# Designing a minibinder against a nuclear transport factor 2 family protein

The target is a bacterial nuclear transport factor 2 family protein: MRRVTMVIAICTMLVAETKTAAGQSQETQVMEAVQQVFDGMRAADPAMVAAVFAENARFAVVRSRDGLSEISTPSVAEWIGAIGESGGSWDEQVYEVDIQIDENISSAWVPYTFYLEGVISHCGVNSIELLLNGDHWEITQLSDTRRSEDCPDPLGIR

Starting binder: SSELKKRVIEKAEELYEKAEKSGKGEKFIMILENFIERNKDLDEEDFFKKADIELRLIEINLLF

Nothing here is measured in a laboratory; every structure and outcome is a computed prediction.

## Step 1

Q: Binder E54 lies against the like-charged target E117, L57 rests on target S86 and W90, and L62 grazes target S121. Does E54D+L57E+L62F make the binder stickier?

A: No, it is predicted to be less sticky, so the starting design remains the incumbent, the best so far. D54 stays near E117 without packing against it, E57 trades W90 for a hydrogen bond to target S89, and F62 settles on S121. Giving up the W90 ring may be part of the cost.

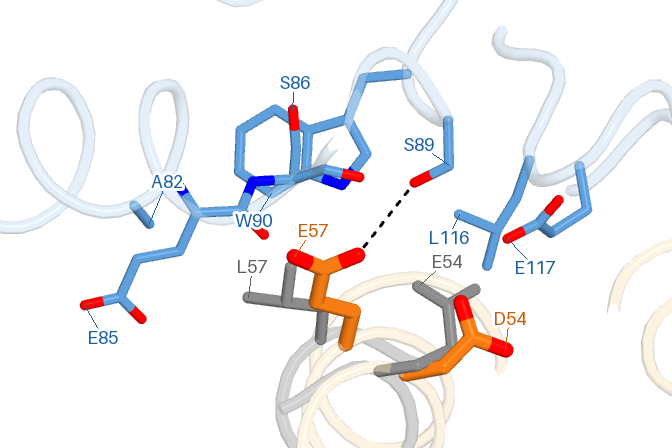
L57E and E54D near target S86, S89, W90 and E117, with old side chains gray, new ones orange and target residues blue. These views use one predicted model apiece and draw its polar contacts as dashes; the description keeps to bonds found in a majority of the models.

## Step 2

Q: Binder K27 leans on target V119 and hydrogen-bonds to the backbone of target I120 and S148. Could K27R weaken the interaction?

A: Unlikely; predicted binding stays similar, and K27 is kept. Arginine retains V119 and S148 and bonds to the backbone of target S121 instead of I120. Either long, positive side chain seems to serve.

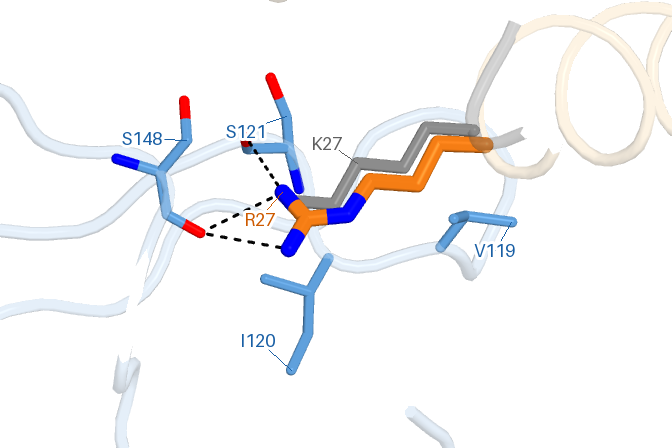
K27R beside target V119, I120, S121 and S148.

## Step 3

Q: Binder I60 only brushes target R146. Does I60M strengthen binding?

A: Yes, modelled binding strengthens, and this becomes the incumbent. M60 nestles against target A82 and W90. The longer, unbranched methionine probably reaches a nonpolar patch that isoleucine misses.

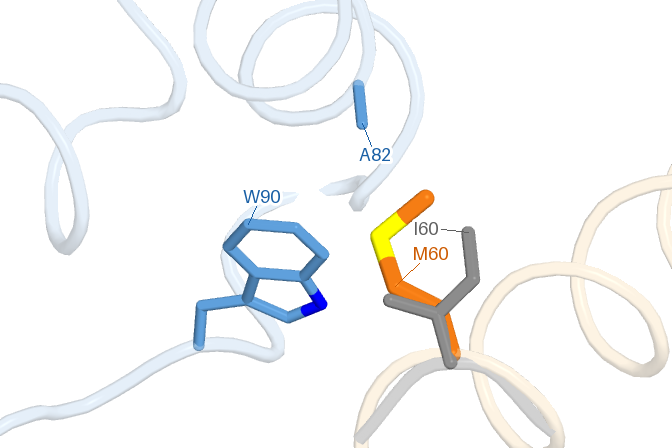
I60M with target A82 and W90.

## Step 4

Q: Binder N34 hydrogen-bonds to the backbone of target E117, and L57 contacts target E85, S86 and W90. Binder N61 sits on target W90 and F114, its backbone bonding to target S121 and H122. Is N34D+L57F+N61E a better binder than the incumbent?

A: No, it is predicted to be far poorer and is dropped. No reliable binding pose emerges. Two new negative charges, one beside E117 and one against aromatic rings, are plausible causes, but the effects cannot be separated here.

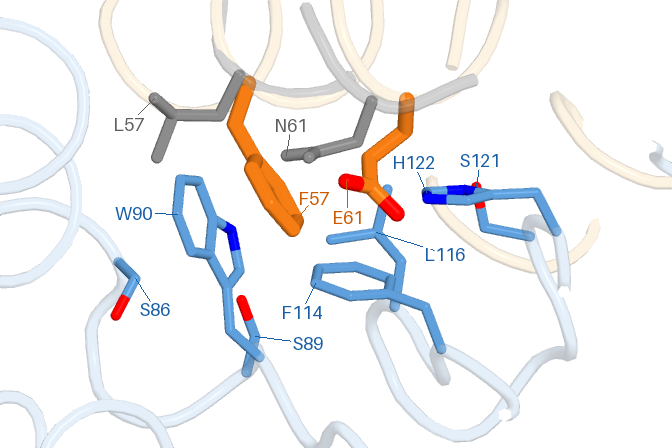
L57F and N61E laid onto the earlier design's pose, near target S86, W90, F114 and H122.

## Step 5

Q: Binder K24 skims target S148, K27 engages target V119, I120 and S148, and L57 covers target E85, S86 and W90. Does K24Q+K27W+L57N improve complementarity?

A: No, computed binding worsens sharply, and the incumbent stands. The variant cannot be placed with confidence. Losing the amino group of K27 or the nonpolar surface of L57 could each contribute.

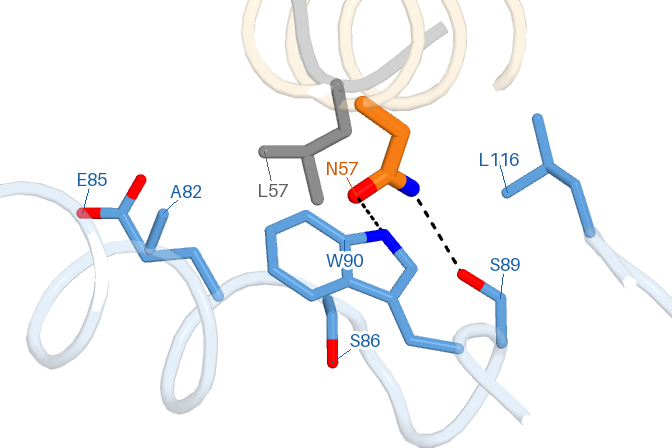
L57N among target A82, E85, S86 and W90.

## Step 6

Q: Binder I31, on helix 2, fits against target L116, E117 and V119. Does I31E make the binder stickier?

A: No, it is expected to be far less sticky, so I31 stays. The pose becomes uncertain. Glutamate likely pays twice, by burying a charge against nonpolar side chains and by approaching the acidic E117.

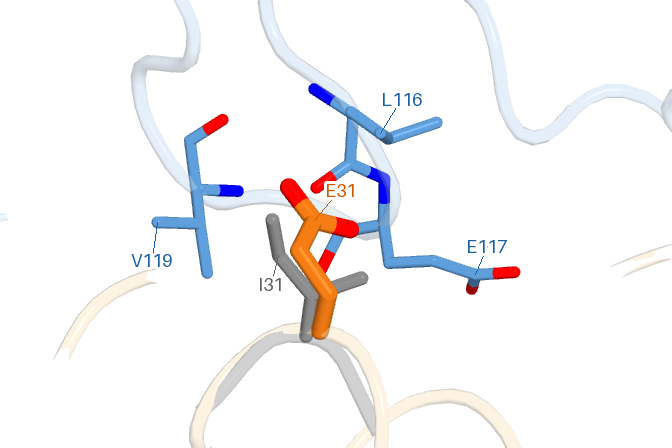
I31E laid onto the earlier design's pose, with target L116, E117 and V119.

## Step 7

Q: Binder F35 rests against target E117, and R56 forms a salt bridge with target E85. Could F35Y+R56K weaken the interaction?

A: Yes, the predicted weakening is large, and neither substitution is kept. Y35 still meets E117, but K56 finds no lasting partner and binder E54 stops packing against E117. The missing salt bridge may matter: lysine preserves arginine's charge but not its reach or bonding geometry.

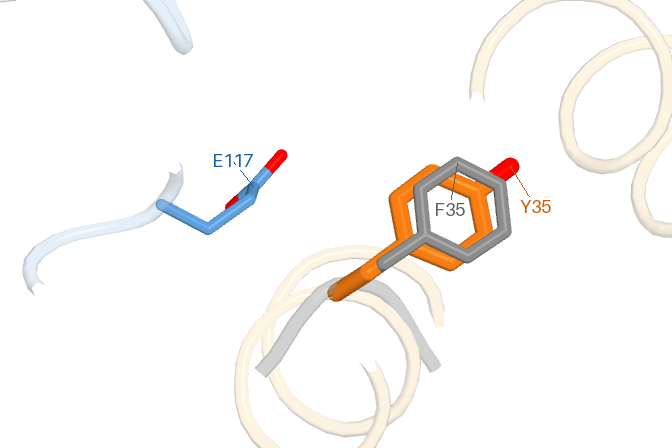
F35Y next to target E117.

## Step 8

Q: Binder K5 has no stable target contact, M60 touches target A82 and W90, and the F64 backbone bonds to target R63. Does K5R+M60F+F64Q strengthen binding?

A: No, modelled binding stays about the same, leaving the incumbent in place. R5 remains unengaged, while F60 moves to target P74 and W79 and bonds through its backbone to target R146. The Q64 backbone adds a bond to target R65, but binder L57 loses target S86. Gains and losses may cancel.

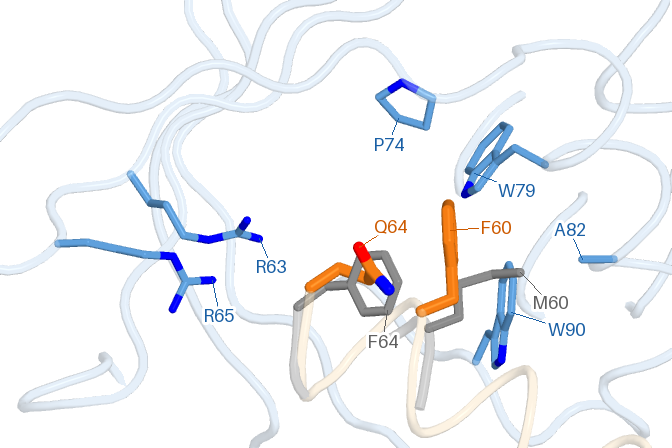
F64Q and M60F with target R63, R65, P74, W79, A82 and W90.

## Step 9

Q: Binder L57 lies on target E85, S86 and W90, while I58 scarcely reaches target L116. Does L57M+I58L give a better binder than the incumbent?

A: No, the prediction is a much poorer binder, which is set aside. There is no dependable pose, so contacts cannot explain why such mild substitutions cost so much. Hydrophobicity alone appears insufficient here.

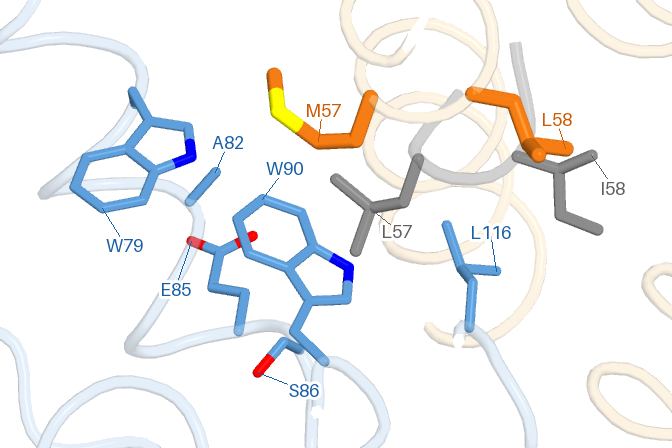
L57M and I58L near target E85, S86, W90 and L116.

## Step 10

Q: Binder K24 makes only glancing contact with target S148. Does K24N improve the fit?

A: No, computed binding is essentially unchanged, and the incumbent holds. N24 hydrogen-bonds to S148, and binder K27, L57 and I58 gain contacts with target S121, A82 and L116, respectively. The contacts do not reveal why these additions bring no benefit.

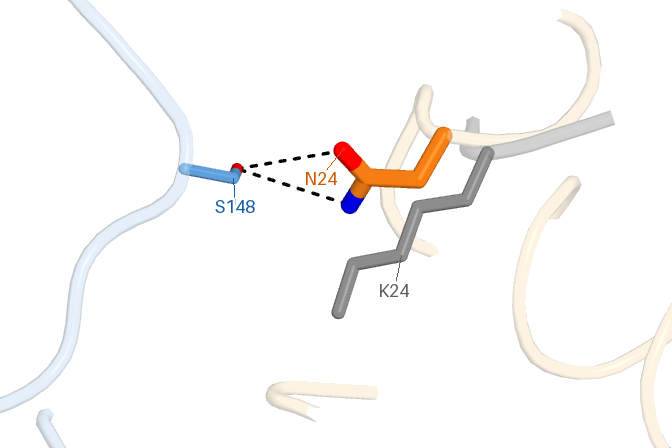
K24N beside target S148.

## Step 11

Q: Binder E54 presses against target E117, although both are negative. Does E54K make the binder stickier?

A: No, it is predicted to be far less sticky, and E54 stays. K54 does form a salt bridge with E117 and a hydrogen bond to target S89, but binder L57 loses target W90. That loss may outweigh the new bonds, or lysine may compete with binder R38, which already pairs with E117.

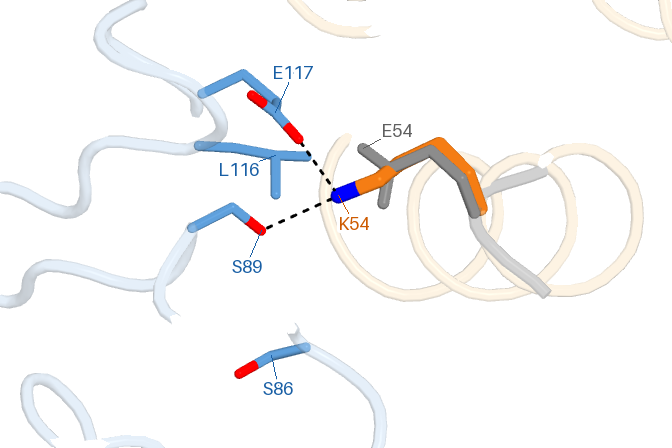
E54K with target S86, S89, L116 and E117.

## Step 12

Q: Binder R38 makes a salt bridge with target E117, and the F64 backbone bonds to target R63. Could R38S+F64K weaken the interaction?

A: Yes, it is expected to weaken greatly, so the incumbent is retained. S38 has no lasting target contact, while K64 keeps the backbone bond. The broken salt bridge is a likely cause, though a positive charge near target R63 and R65 may also hurt.

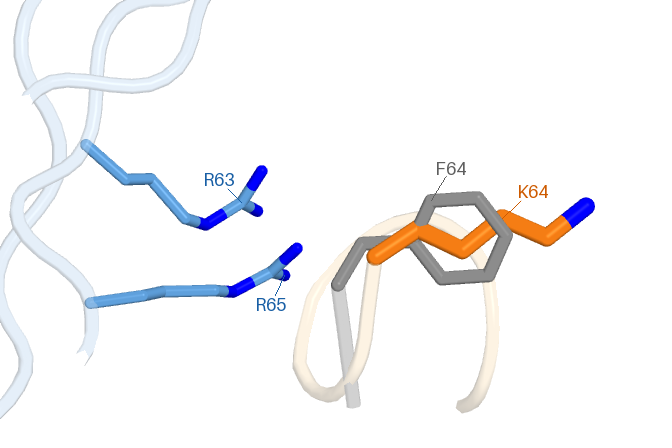
F64K near target R63 and R65.

## Step 13

Q: Binder L57 contacts target E85, S86 and W90, and I58 just grazes target L116. Does L57N+I58Q improve complementarity?

A: No, modelled binding is far worse, and the pair is discarded. As with the earlier N57 variant, no trustworthy pose is found. Two polar amides probably leave too little surface on helix 3 to suit W90 and L116.

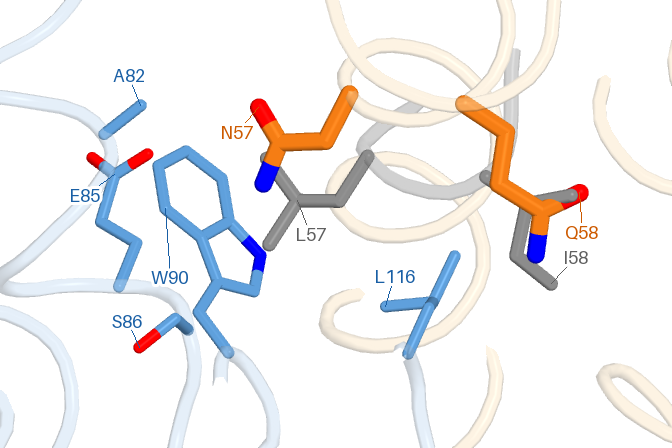
L57N and I58Q among target E85, S86, W90 and L116.

## Step 14

Q: Binder N39 has no persistent target contact, while L57 sits on target E85, S86 and W90. Does N39Y+L57H strengthen binding?

A: Yes, predicted binding is stronger, and both substitutions enter the incumbent. H57 keeps leucine's partners, adds target A82 and hydrogen-bonds to W90, although binder N61 no longer rests on W90. Y39 merely brushes target G87. Histidine's combination of a flat ring and polar nitrogens may explain the gain, but neither substitution is tested alone.

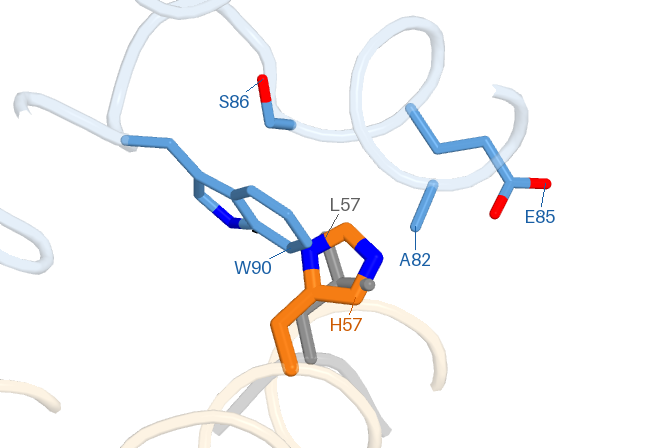
L57H with target A82, E85, S86 and W90.

## Step 15

Q: In this incumbent, binder K24 hydrogen-bonds to target S148, and F48 has no regular target contact. Binder F64 lies on target H122 and R146, its backbone bonding to target R65. Is K24L+F48W+F64N the better binder?

A: Yes, it is computed to be better and becomes the incumbent. L24 only skims S148, W48 stays off the interface, and N64 has just a backbone bond to target R63. These sparser contacts do not explain the improvement.

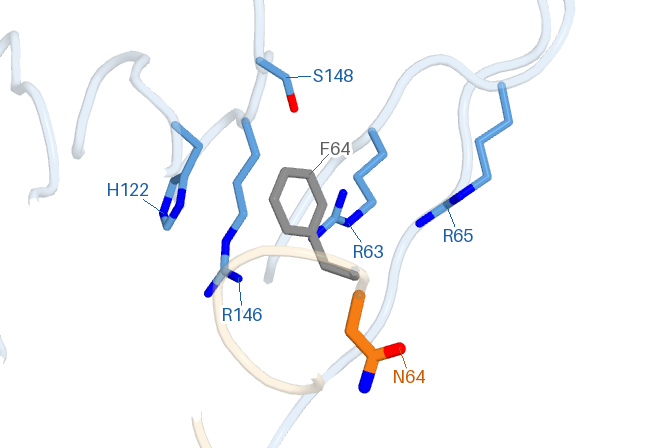
F64N near target R63, R65, H122 and R146.

## Step 16

Q: Binder M30 leans on target V119, F35 on target E117 and N61 on target F114, with the N61 backbone bonding to target S121 and H122. Does M30A+F35A+N61F make the binder stickier?

A: No, it is modelled as less sticky and is not adopted. F61 spreads across target W79, W90, F114, L116 and H122, and A35 still meets E117. However, A30 hardly reaches V119, and binder K27, R38 and H57 lose target V119, G87 and A82, respectively. A looser helix 2 may outweigh the new aromatic packing.

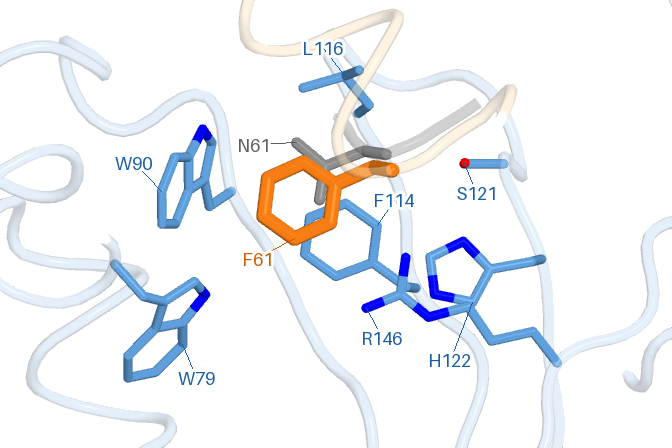
N61F among target W79, W90, F114, L116 and H122.

## Step 17

Q: Binder H57 contacts target A82, E85 and S86 and both touches and hydrogen-bonds to target W90. Binder L63 grazes target R65. Could H57S+L63A weaken the interaction?

A: Yes, the predicted loss is large, and the incumbent stays. The binder adopts a different pose, with S57 on target V94 and A63 faintly touching target R42. Serine is probably too small to replace the ring as an anchor, though L63A may contribute.

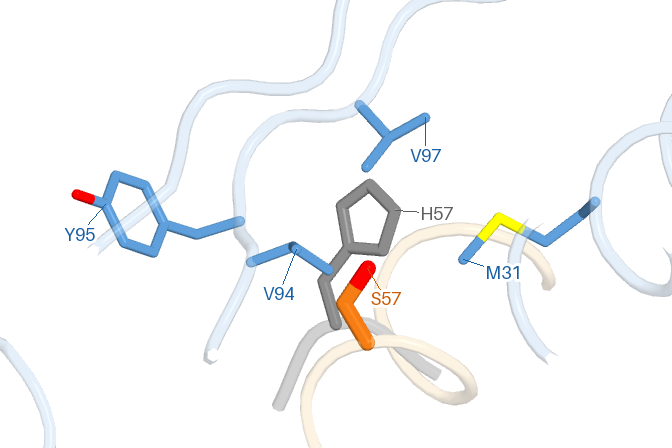
H57S with the old binder laid onto the new pose, near target M31, V94, Y95 and V97.

## Step 18

Q: Binder N34 hydrogen-bonds to the backbone of target E117. Does N34D alone strengthen binding?

A: No, computed binding gets much weaker, so N34 remains. The bond disappears, the pose shifts, and binder K27 lets go of target V119 and S148. The likely reason is that aspartate cannot donate a hydrogen bond as asparagine does, and its charge repels E117. This may also account for part of step 4.

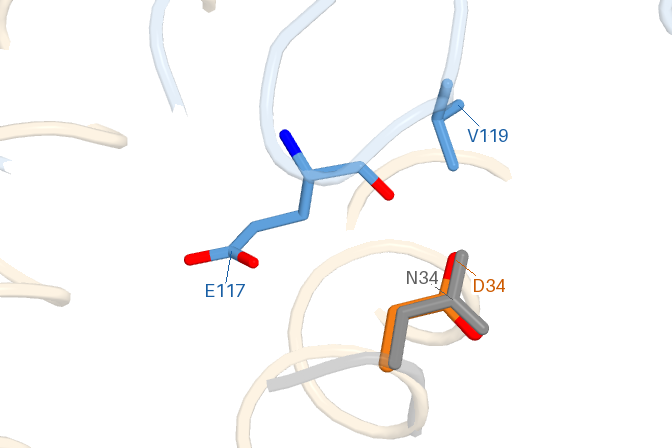
N34D beside target E117 and V119.

## Step 19

Q: Binder F35 rests on target E117, while R38 forms a salt bridge with it and bonds to the backbone of target G87. Does F35L+R38Q improve complementarity?

A: No, predicted binding worsens greatly, and the incumbent is kept. L35 still contacts E117, but Q38 makes neither of arginine's bonds. Despite some new bonds elsewhere, binder H57 loses its hydrogen bond to target W90. Together with step 12, this suggests R38 matters, though it is never changed alone.

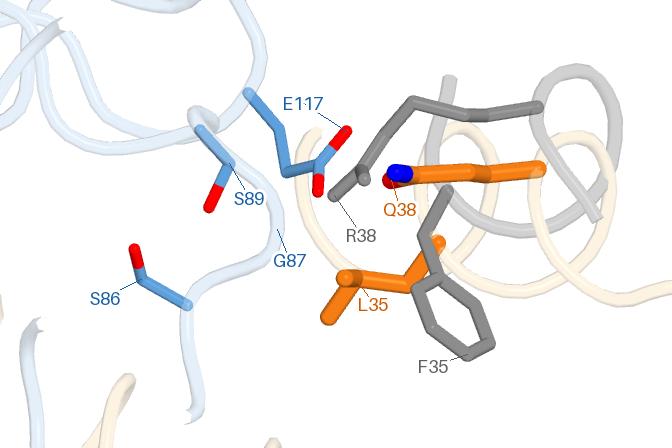
R38Q and F35L with target S86, G87, S89 and E117.

## The final design and what the target wants

The best design comes from step 15. It carries K24L+N39Y+F48W+L57H+I60M+F64N and is predicted to bind far better than the start, with a confidently modelled interface.

Final binder: SSELKKRVIEKAEELYEKAEKSGLGEKFIMILENFIERYKDLDEEDFWKKADIELRHIEMNLLN

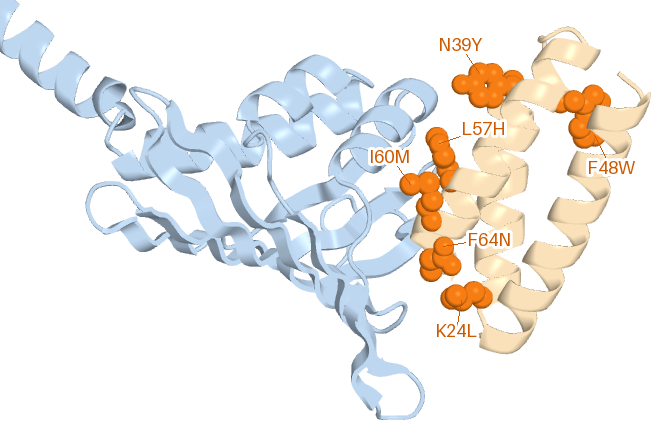
The final complex, with the target pale blue, the binder pale orange and side chains that differ from the start as orange spheres.

On binder helix 2, the predictions favor nonpolar M30 and I31 against target V119, with lysine or arginine at 27 reaching the target backbone. Around target E117, they favor the neutral hydrogen-bond donor N34 and, less certainly, the salt bridge from R38.

On binder helix 3, they favor covering target A82 and W90. Methionine at 60 is the one gain shown in isolation, and histidine at 57, which both packs and hydrogen-bonds, appears in the best designs. Binder R56 and N61 seem worth retaining, while positions 24 and 64 look more tolerant.

The predictions argue against acidic residues at binder positions 31 and 34, lysine at 54, and probably shorter side chains at 38 or small polar ones at 57. They also warn that a new salt bridge or extra packing can come with weaker modelled binding when contacts with target W90 or V119 slip away.